Biochemist: The target is an N-acetyltransferase from Microbacteriaceae, and the binder is a nanobody.

Target sequence: MRKQEPVADDADQTTSVTRNDDESRYEIWVGGTLAGFVAFRQKPGRLSFTHTLIEPEFEGLGLGSVLVRSALDDVVASGDTIVPYCTFVQSWLKRHPEFEGTVDWKPVQQ

Starting nanobody: QVQLQESGGGLVQAGGSLRLSCAASGYTFSDYTMGWYRQAPGKEREFVAAIVPSGSTLYADSVKGRFTISRDNAKNTVYLQMNSLKPEDTAVYYCAAAEPGQSFKGGYWGQGTQVTVSS

Modelled complex:
């Protein structure tokens, strides 16, 4: 029987967020499993978030918030304006008024 | 409200294929995230696949590479192409619809279609 090293109690290191340009989405992975994504549409200087989906078996673990925060931080680092068509992203932004990225709400209000 | 009707279930040998369809009636199909769940006897309902309005997809690990979800917004229909079927895929398959930003748990569900995979 081979010993397996215990997984560290560092849950943040087993969860990762990546940008997938081929699929136009940010992905959240738990180990080797794709647990969810937030889809986007990129234009020059502007990134629109369109849809968020978390695999239902991963719901209730806060992964959607981790995903959206990491995606928003990445967009800010690139200098793009955020357009939050996605209702999950809208809700996150409303709950985090301390977020200091550039957000354009006008198209969403239509 | 939204009504969902699955079809295409049946009996198939292991290694075979089936295509499930889910016809939606009602307002704004094109805005909904659509999904498939399945439930084997004595087990909890489990997620199979989902597709958002823009076409991005998500699959349970147990079906990735074998199943393909797609949608035709003009026909208000979502599909599940199931290839390389295994006896473990035997279940009632349910179509589900979620409003933007909502979980499937509070969404709309079809009555289900039986898929039986014989060894």
């Amino acid at each position: 029987m081979r010993k397996q090293e215990p997984v560290a109690d560092d849950a943040d290191q087993t969860t990762s967020v990546t940008r997938n340009d081929d699929e136009s989405r940010y992905e959240i992975w738990v180990g080797g499993t794709l647990a969810g994504f937030v889809a986007f549409r990129q234009k020059p200087g502007r990134l629109s978030f369109t849809h968020t989906l978390i695999e239902p078996e991963f719901e209730g673990l806060g992964l959607g918030s981790v995903l959206v925060r990491s995606a928003l931080d990445d967009v800010v680092a690139s200098g793009d304006t955020i357009v939050p068509y996605c209702t999950f992203v809208q809700s996150w932004l409303k709950r985090h008024p301390e977020f200091e990225g550039t957000v354009d709400w006008k198209p969403v209000q239509q | 409200q939204v009504q969902l009707q699955e079809s295409g279930g049946g009996l198939v040998q292991a290694g075979g294929s089936l295509r499930l369809s889910c016809a939606a009636s009602g307002y704004t199909f094109s805005d909904y995230t659509m999904g498939w769940y399945r439930q084997a006897p004595g087990k909890e309902r489990e997620f199979v696949a989902a597709i958002v309005p823009s076409g991005s997809t998500l699959y349970a690990d147990s079906v990735k590479g074998r199943f393909t979800i797609s949608r035709d917004n003009a026909k208000n229909t979502v599909y599940l192409q199931m290839n390389s079927l295994k006896p473990e895929d035997t279940a009632v398959y349910y179509c589900a619809a979620a409003e933007p930003g909502q979980s499937f748990k509070g969404g709309y569900w079809g009555q289900g279609t039986q898929v039986t995979v014989s060894s």

How does this design sit on the target?

Structural biologist: All structures and binding effects here are computed, not measured, and may be mistaken. Numbering is sequential along each chain, without an antibody scheme.

CDR2 lies against the target's strands. Its V52 rests on target F37, H51 and L53, and its L58 on target L34, L53 and E55. Binder P53 and S54 meet target H51, the serine through a hydrogen bond. Binder S56 leans on target F37, and binder T57 makes a backbone hydrogen bond to target R25. From the framework, Y37 and F47 cover target P56, F47 also reaches target E55, and D61 hydrogen-bonds to target T33.

Biochemist: The first trial is L58I, in CDR2. How does it compare with the parent, meaning the best design so far?

Structural biologist: It scores far below. The leucine lies against target L34, L53 and E55, whereas the isoleucine variant cannot be placed reliably. The two side chains are equal in size, so the likely problem is shape: isoleucine branches closer to the backbone.

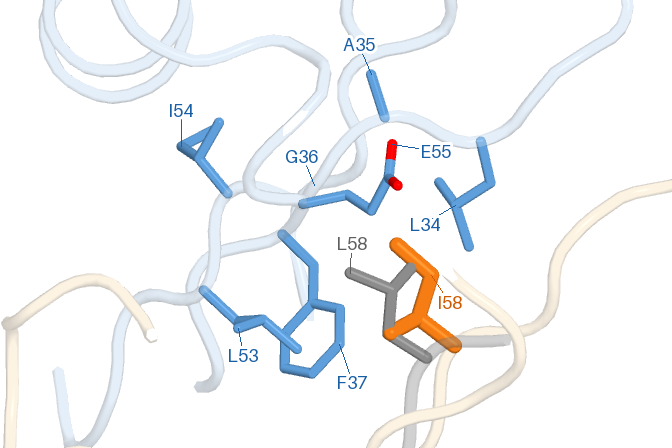
L58I among target residues including L34, L53 and E55, with the old side chain gray, the new one orange and the target's residues blue. Dashes in these pictures mark polar contacts in a single prediction; the text counts only contacts that most of the models share.

Biochemist: What about K105R, in CDR3?

Structural biologist: It is predicted to be tolerated, with no real gain, so the parent stays. The lysine only grazes target E59, and arginine, though also positive, finds no lasting partner. Binder D61 also loses its packing against target T33, at no evident cost.

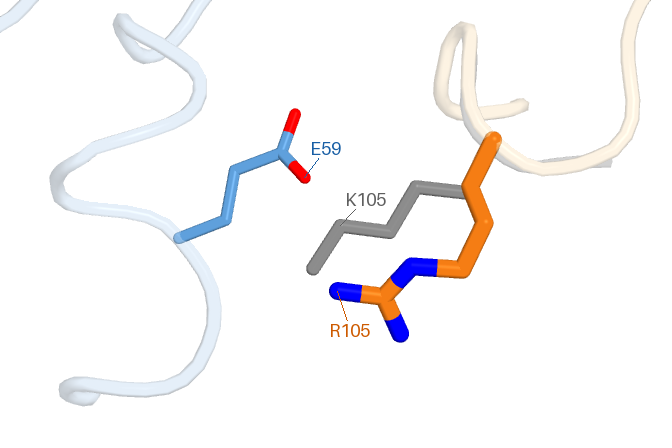
K105R with target E59.

Biochemist: And V52L, in CDR2?

Structural biologist: That is a large predicted loss. Valine fits against target F37, H51 and L53, and with leucine no dependable binding mode emerges. Leucine is hydrophobic too, but longer, which suggests there is little spare room.

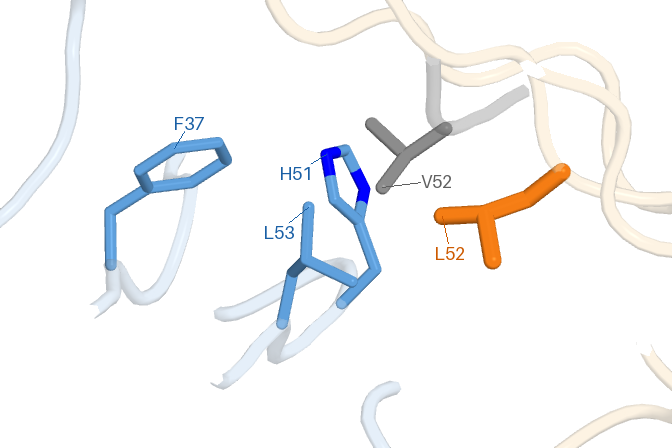
V52L beside target F37, H51 and L53.

Biochemist: How does T57P fare, in the same loop?

Structural biologist: It is superior by the score and becomes the parent. The backbone hydrogen bond to target R25 is present before and after, so the contacts do not explain the gain. The loop may simply sit better without threonine's branched side chain.

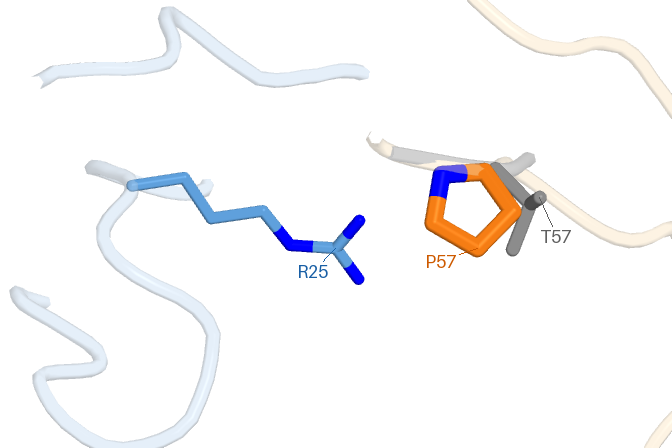
T57P next to target R25.

Biochemist: With that proline carried forward, what does P53S do?

Structural biologist: It is predicted to be severely damaging. Binder P53 presses against target H51, while the serine variant has no trustworthy placement. Serine gives up both the ring's nonpolar surface and its restraint on the backbone, and either could matter.

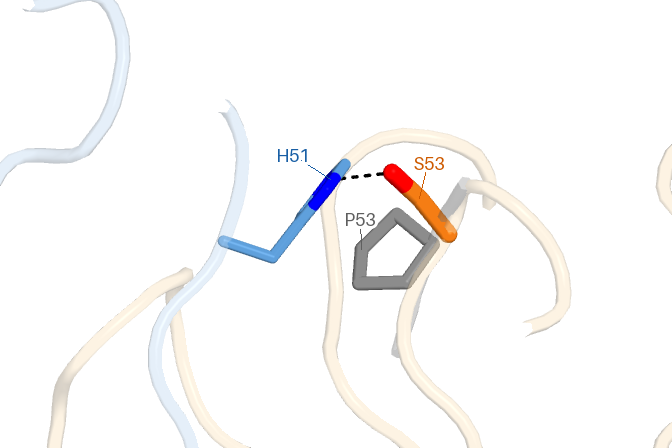
P53S beside target H51.

Biochemist: What happens with S54W and L58M together?

Structural biologist: The pair scores far below the parent. There, binder S54 just brushes target H51, and binder L58 spans target L34, G36, F37, L53 and E55. The variant's position is uncertain. A bulky indole or a more flexible methionine could upset CDR2's fit, but this trial cannot separate them.

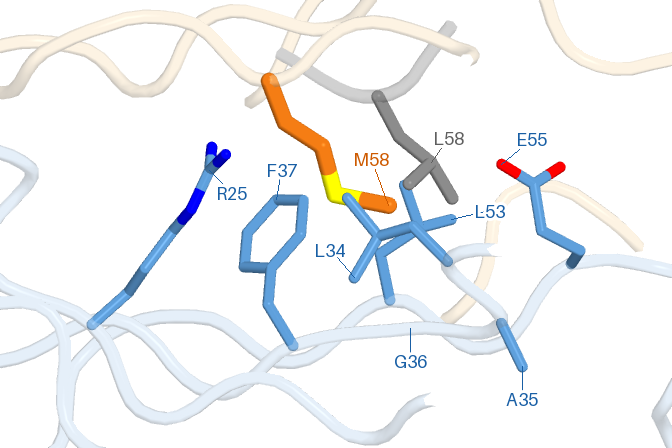
L58M amid target residues including L34, G36, F37, L53 and E55.

Biochemist: And P57S in CDR2, combined with F104L in CDR3?

Structural biologist: That is a predicted gain, and both substitutions enter the parent. Serine keeps the backbone hydrogen bond to target R25, and neither residue at binder position 104 holds a persistent contact. Next door, binder S103 gains a hydrogen bond to target E59, in a loop. CDR3 may settle differently, though neither substitution can take the credit alone.

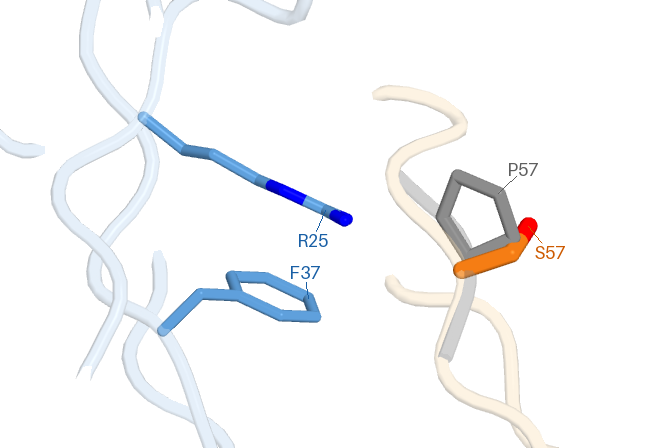
P57S with target R25 and F37.

Biochemist: On that parent, how do A50V and V52I do?

Structural biologist: They are computed to be strongly unfavorable. Binder A50 lightly touches target L53, which binder V52 also contacts, along with target F37 and H51. With both enlarged, no convincing complex is predicted. Crowding around target L53 is plausible, from either change or both.

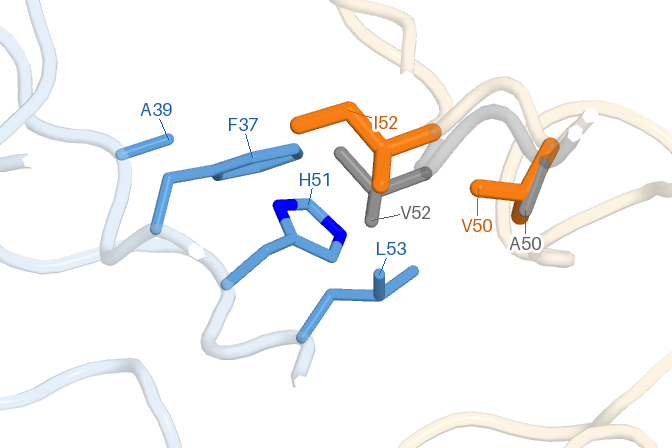
A50V and V52I near target F37, A39, H51 and L53.

Biochemist: What about S57I with L58W?

Structural biologist: The combination is far inferior by the score. The parent uses these positions for the backbone bond to target R25 and the leucine's broad packing across the strands, and the variant cannot be positioned with confidence. Tryptophan may be too large for the leucine's site, although isoleucine could contribute.

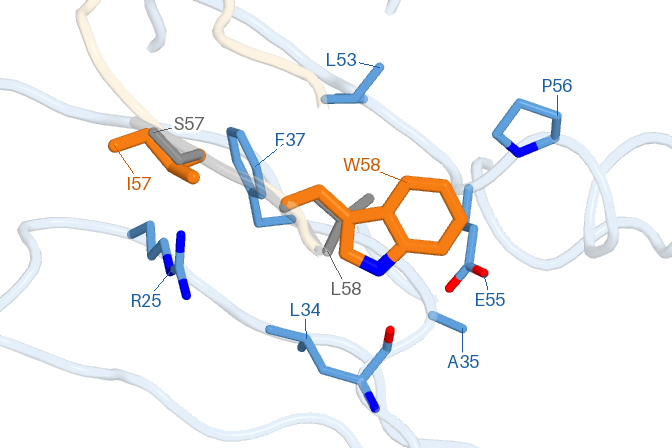
S57I and L58W laid onto the parent's pose, near target R25, L34, F37, L53 and E55.

Biochemist: And V52W by itself?

Structural biologist: It brings a large predicted loss. Valine's contacts with target F37, H51 and L53 give way to an unresolved arrangement. An indole can stack on aromatic neighbors in principle, but here it probably lacks the space, as the leucine result also suggests.

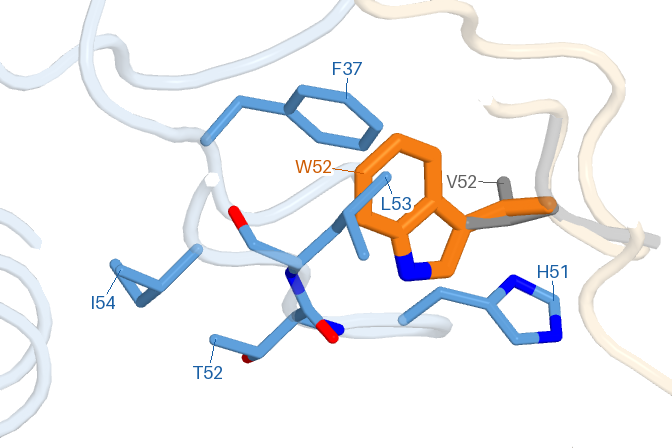
V52W overlaid on the parent's pose, with target residues including F37, H51 and L53.

Biochemist: What does L58M do on its own?

Structural biologist: It scores far below the parent. Methionine is still modelled against the same target residues, L34, G36, F37, L53 and E55, so the contacts do not account for the drop. Perhaps its unbranched chain fills the site less snugly or costs more to hold still.

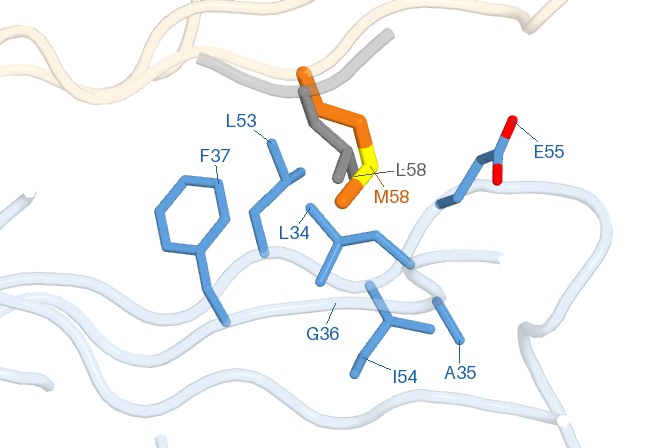
L58M with target residues including L34, G36, F37, L53 and E55.

Biochemist: How about E99R, in CDR3?

Structural biologist: It is predicted to be tolerated, scoring about level, and is not carried forward. Neither side chain engages the target consistently, which may be why even a charge reversal matters so little.

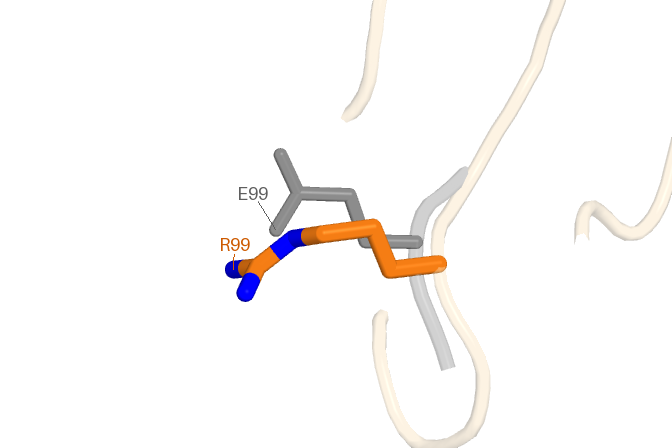
E99R, with no target residue close enough to be drawn.

Biochemist: What comes of two tyrosines in CDR2, V52Y and S57Y?

Structural biologist: They are predicted to be highly damaging. The parent has valine against target F37, H51 and L53, and serine's backbone bonded to target R25, but the variant finds no clear seat. That fits a size limit at binder position 52, though the other tyrosine's share is unknown.

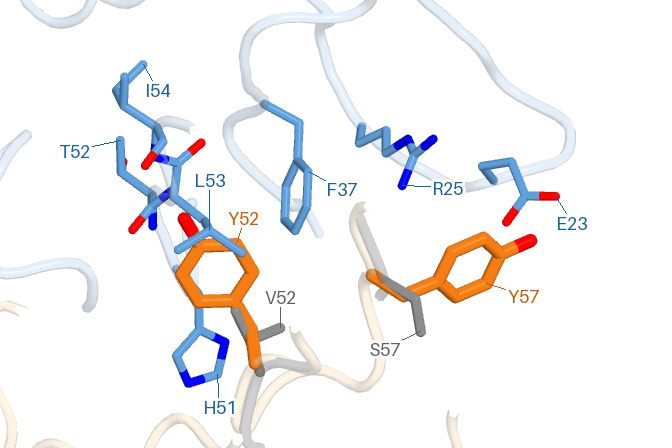
V52Y and S57Y laid onto the parent's pose, near target R25, F37, H51 and L53.

Biochemist: And L58F?

Structural biologist: It is far inferior by the score. Leucine sits on the largely nonpolar patch around target L34, F37 and L53, and the phenylalanine variant yields no reliable complex. Together with isoleucine and methionine, this implies that the patch selects for shape as well as hydrophobicity.

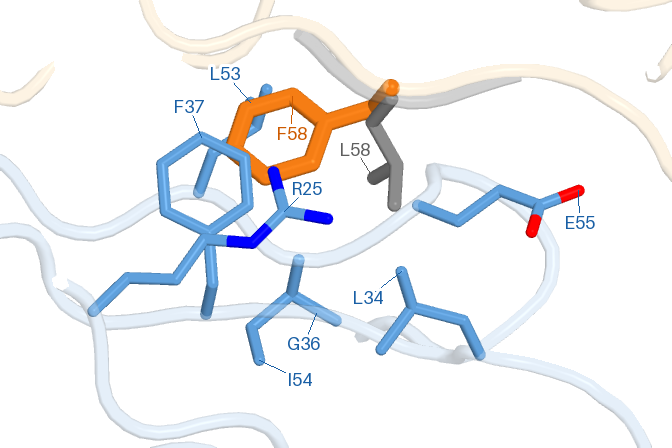
L58F overlaid on the parent's pose, among target residues including L34, F37, L53 and E55.

Biochemist: What does S54T do, also in CDR2?

Structural biologist: It is predicted to be advantageous and joins the parent. Serine only skims target A39, T50 and H51, whereas threonine packs against that histidine. It keeps the hydroxyl and adds a methyl group, which probably fills a small gap beside the ring.

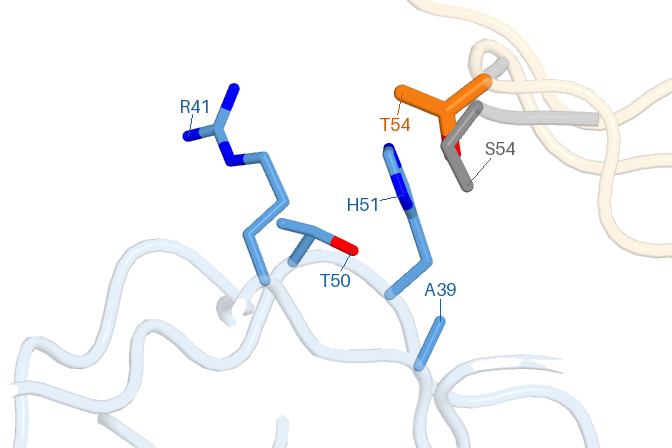
S54T with target A39, R41, T50 and H51.

Biochemist: And S56D together with L58I?

Structural biologist: The pair is computed to be very unfavorable, so the parent stands. Binder S56 and L58 both lie against target F37, and the variant has no well-defined placement. L58I alone is a large predicted loss in the starting design and may suffice here, so the effect of aspartate's charge remains open.

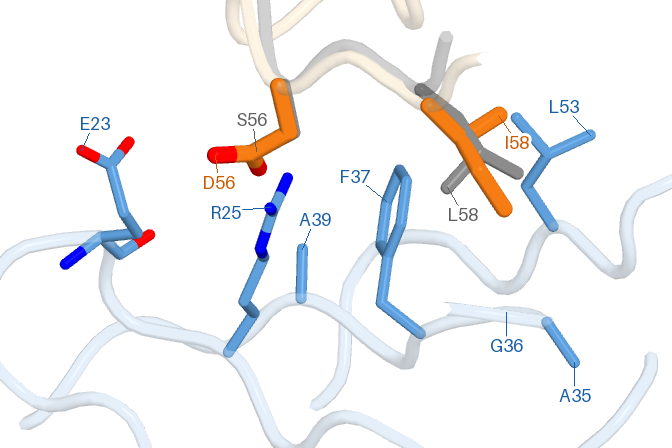
S56D and L58I near target residues including E23, R25, F37 and L53.

Biochemist: Which design comes out best overall?

Structural biologist: The one carrying S54T, T57S and F104L relative to the start, with the serine arriving by way of proline. It scores far above the starting design, and its interface is predicted with confidence.

Its sequence: QVQLQESGGGLVQAGGSLRLSCAASGYTFSDYTMGWYRQAPGKEREFVAAIVPTGSSLYADSVKGRFTISRDNAKNTVYLQMNSLKPEDTAVYYCAAAEPGQSLKGGYWGQGTQVTVSS

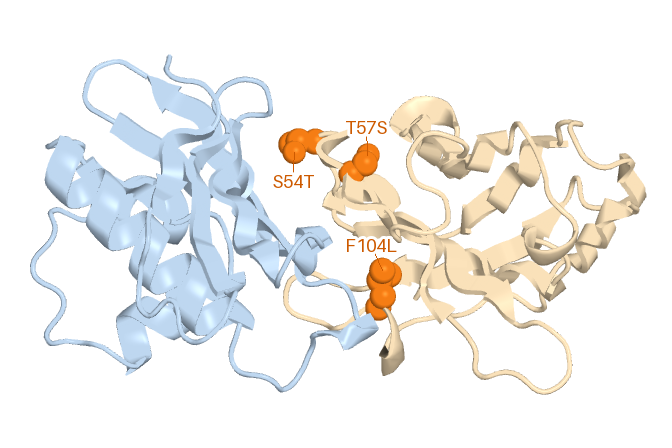
The whole final complex, with the target pale blue, the binder pale orange and the side chains that differ from the start as orange spheres.

Biochemist: So what does this target want from a binder?

Structural biologist: The predictions favor a CDR2 closely fitted to the strand surface around target F37, H51 and L53. In the binder, that means a compact valine at 52, proline at 53 and leucine at 58. Threonine is preferred to serine at 54, against target H51. Binder position 57 bonds to target R25 through its backbone, which threonine, proline and serine all allow, and the best design has serine.

Around that core, binder A50 and S56 meet target L53 and F37, respectively. Framework Y37 and F47 cover target P56, and framework D61 bonds to target T33. In CDR3, G101 makes a backbone hydrogen bond to target T87, S103 bonds to target E59, and K105 rests on target P56. Arginine is tolerated at binder 99 or 105 but adds nothing.

What the predictions disfavor is extra bulk at binder position 52, serine in place of the proline at 53, and every replacement tried for the leucine at 58, even ones as conservative as isoleucine or methionine.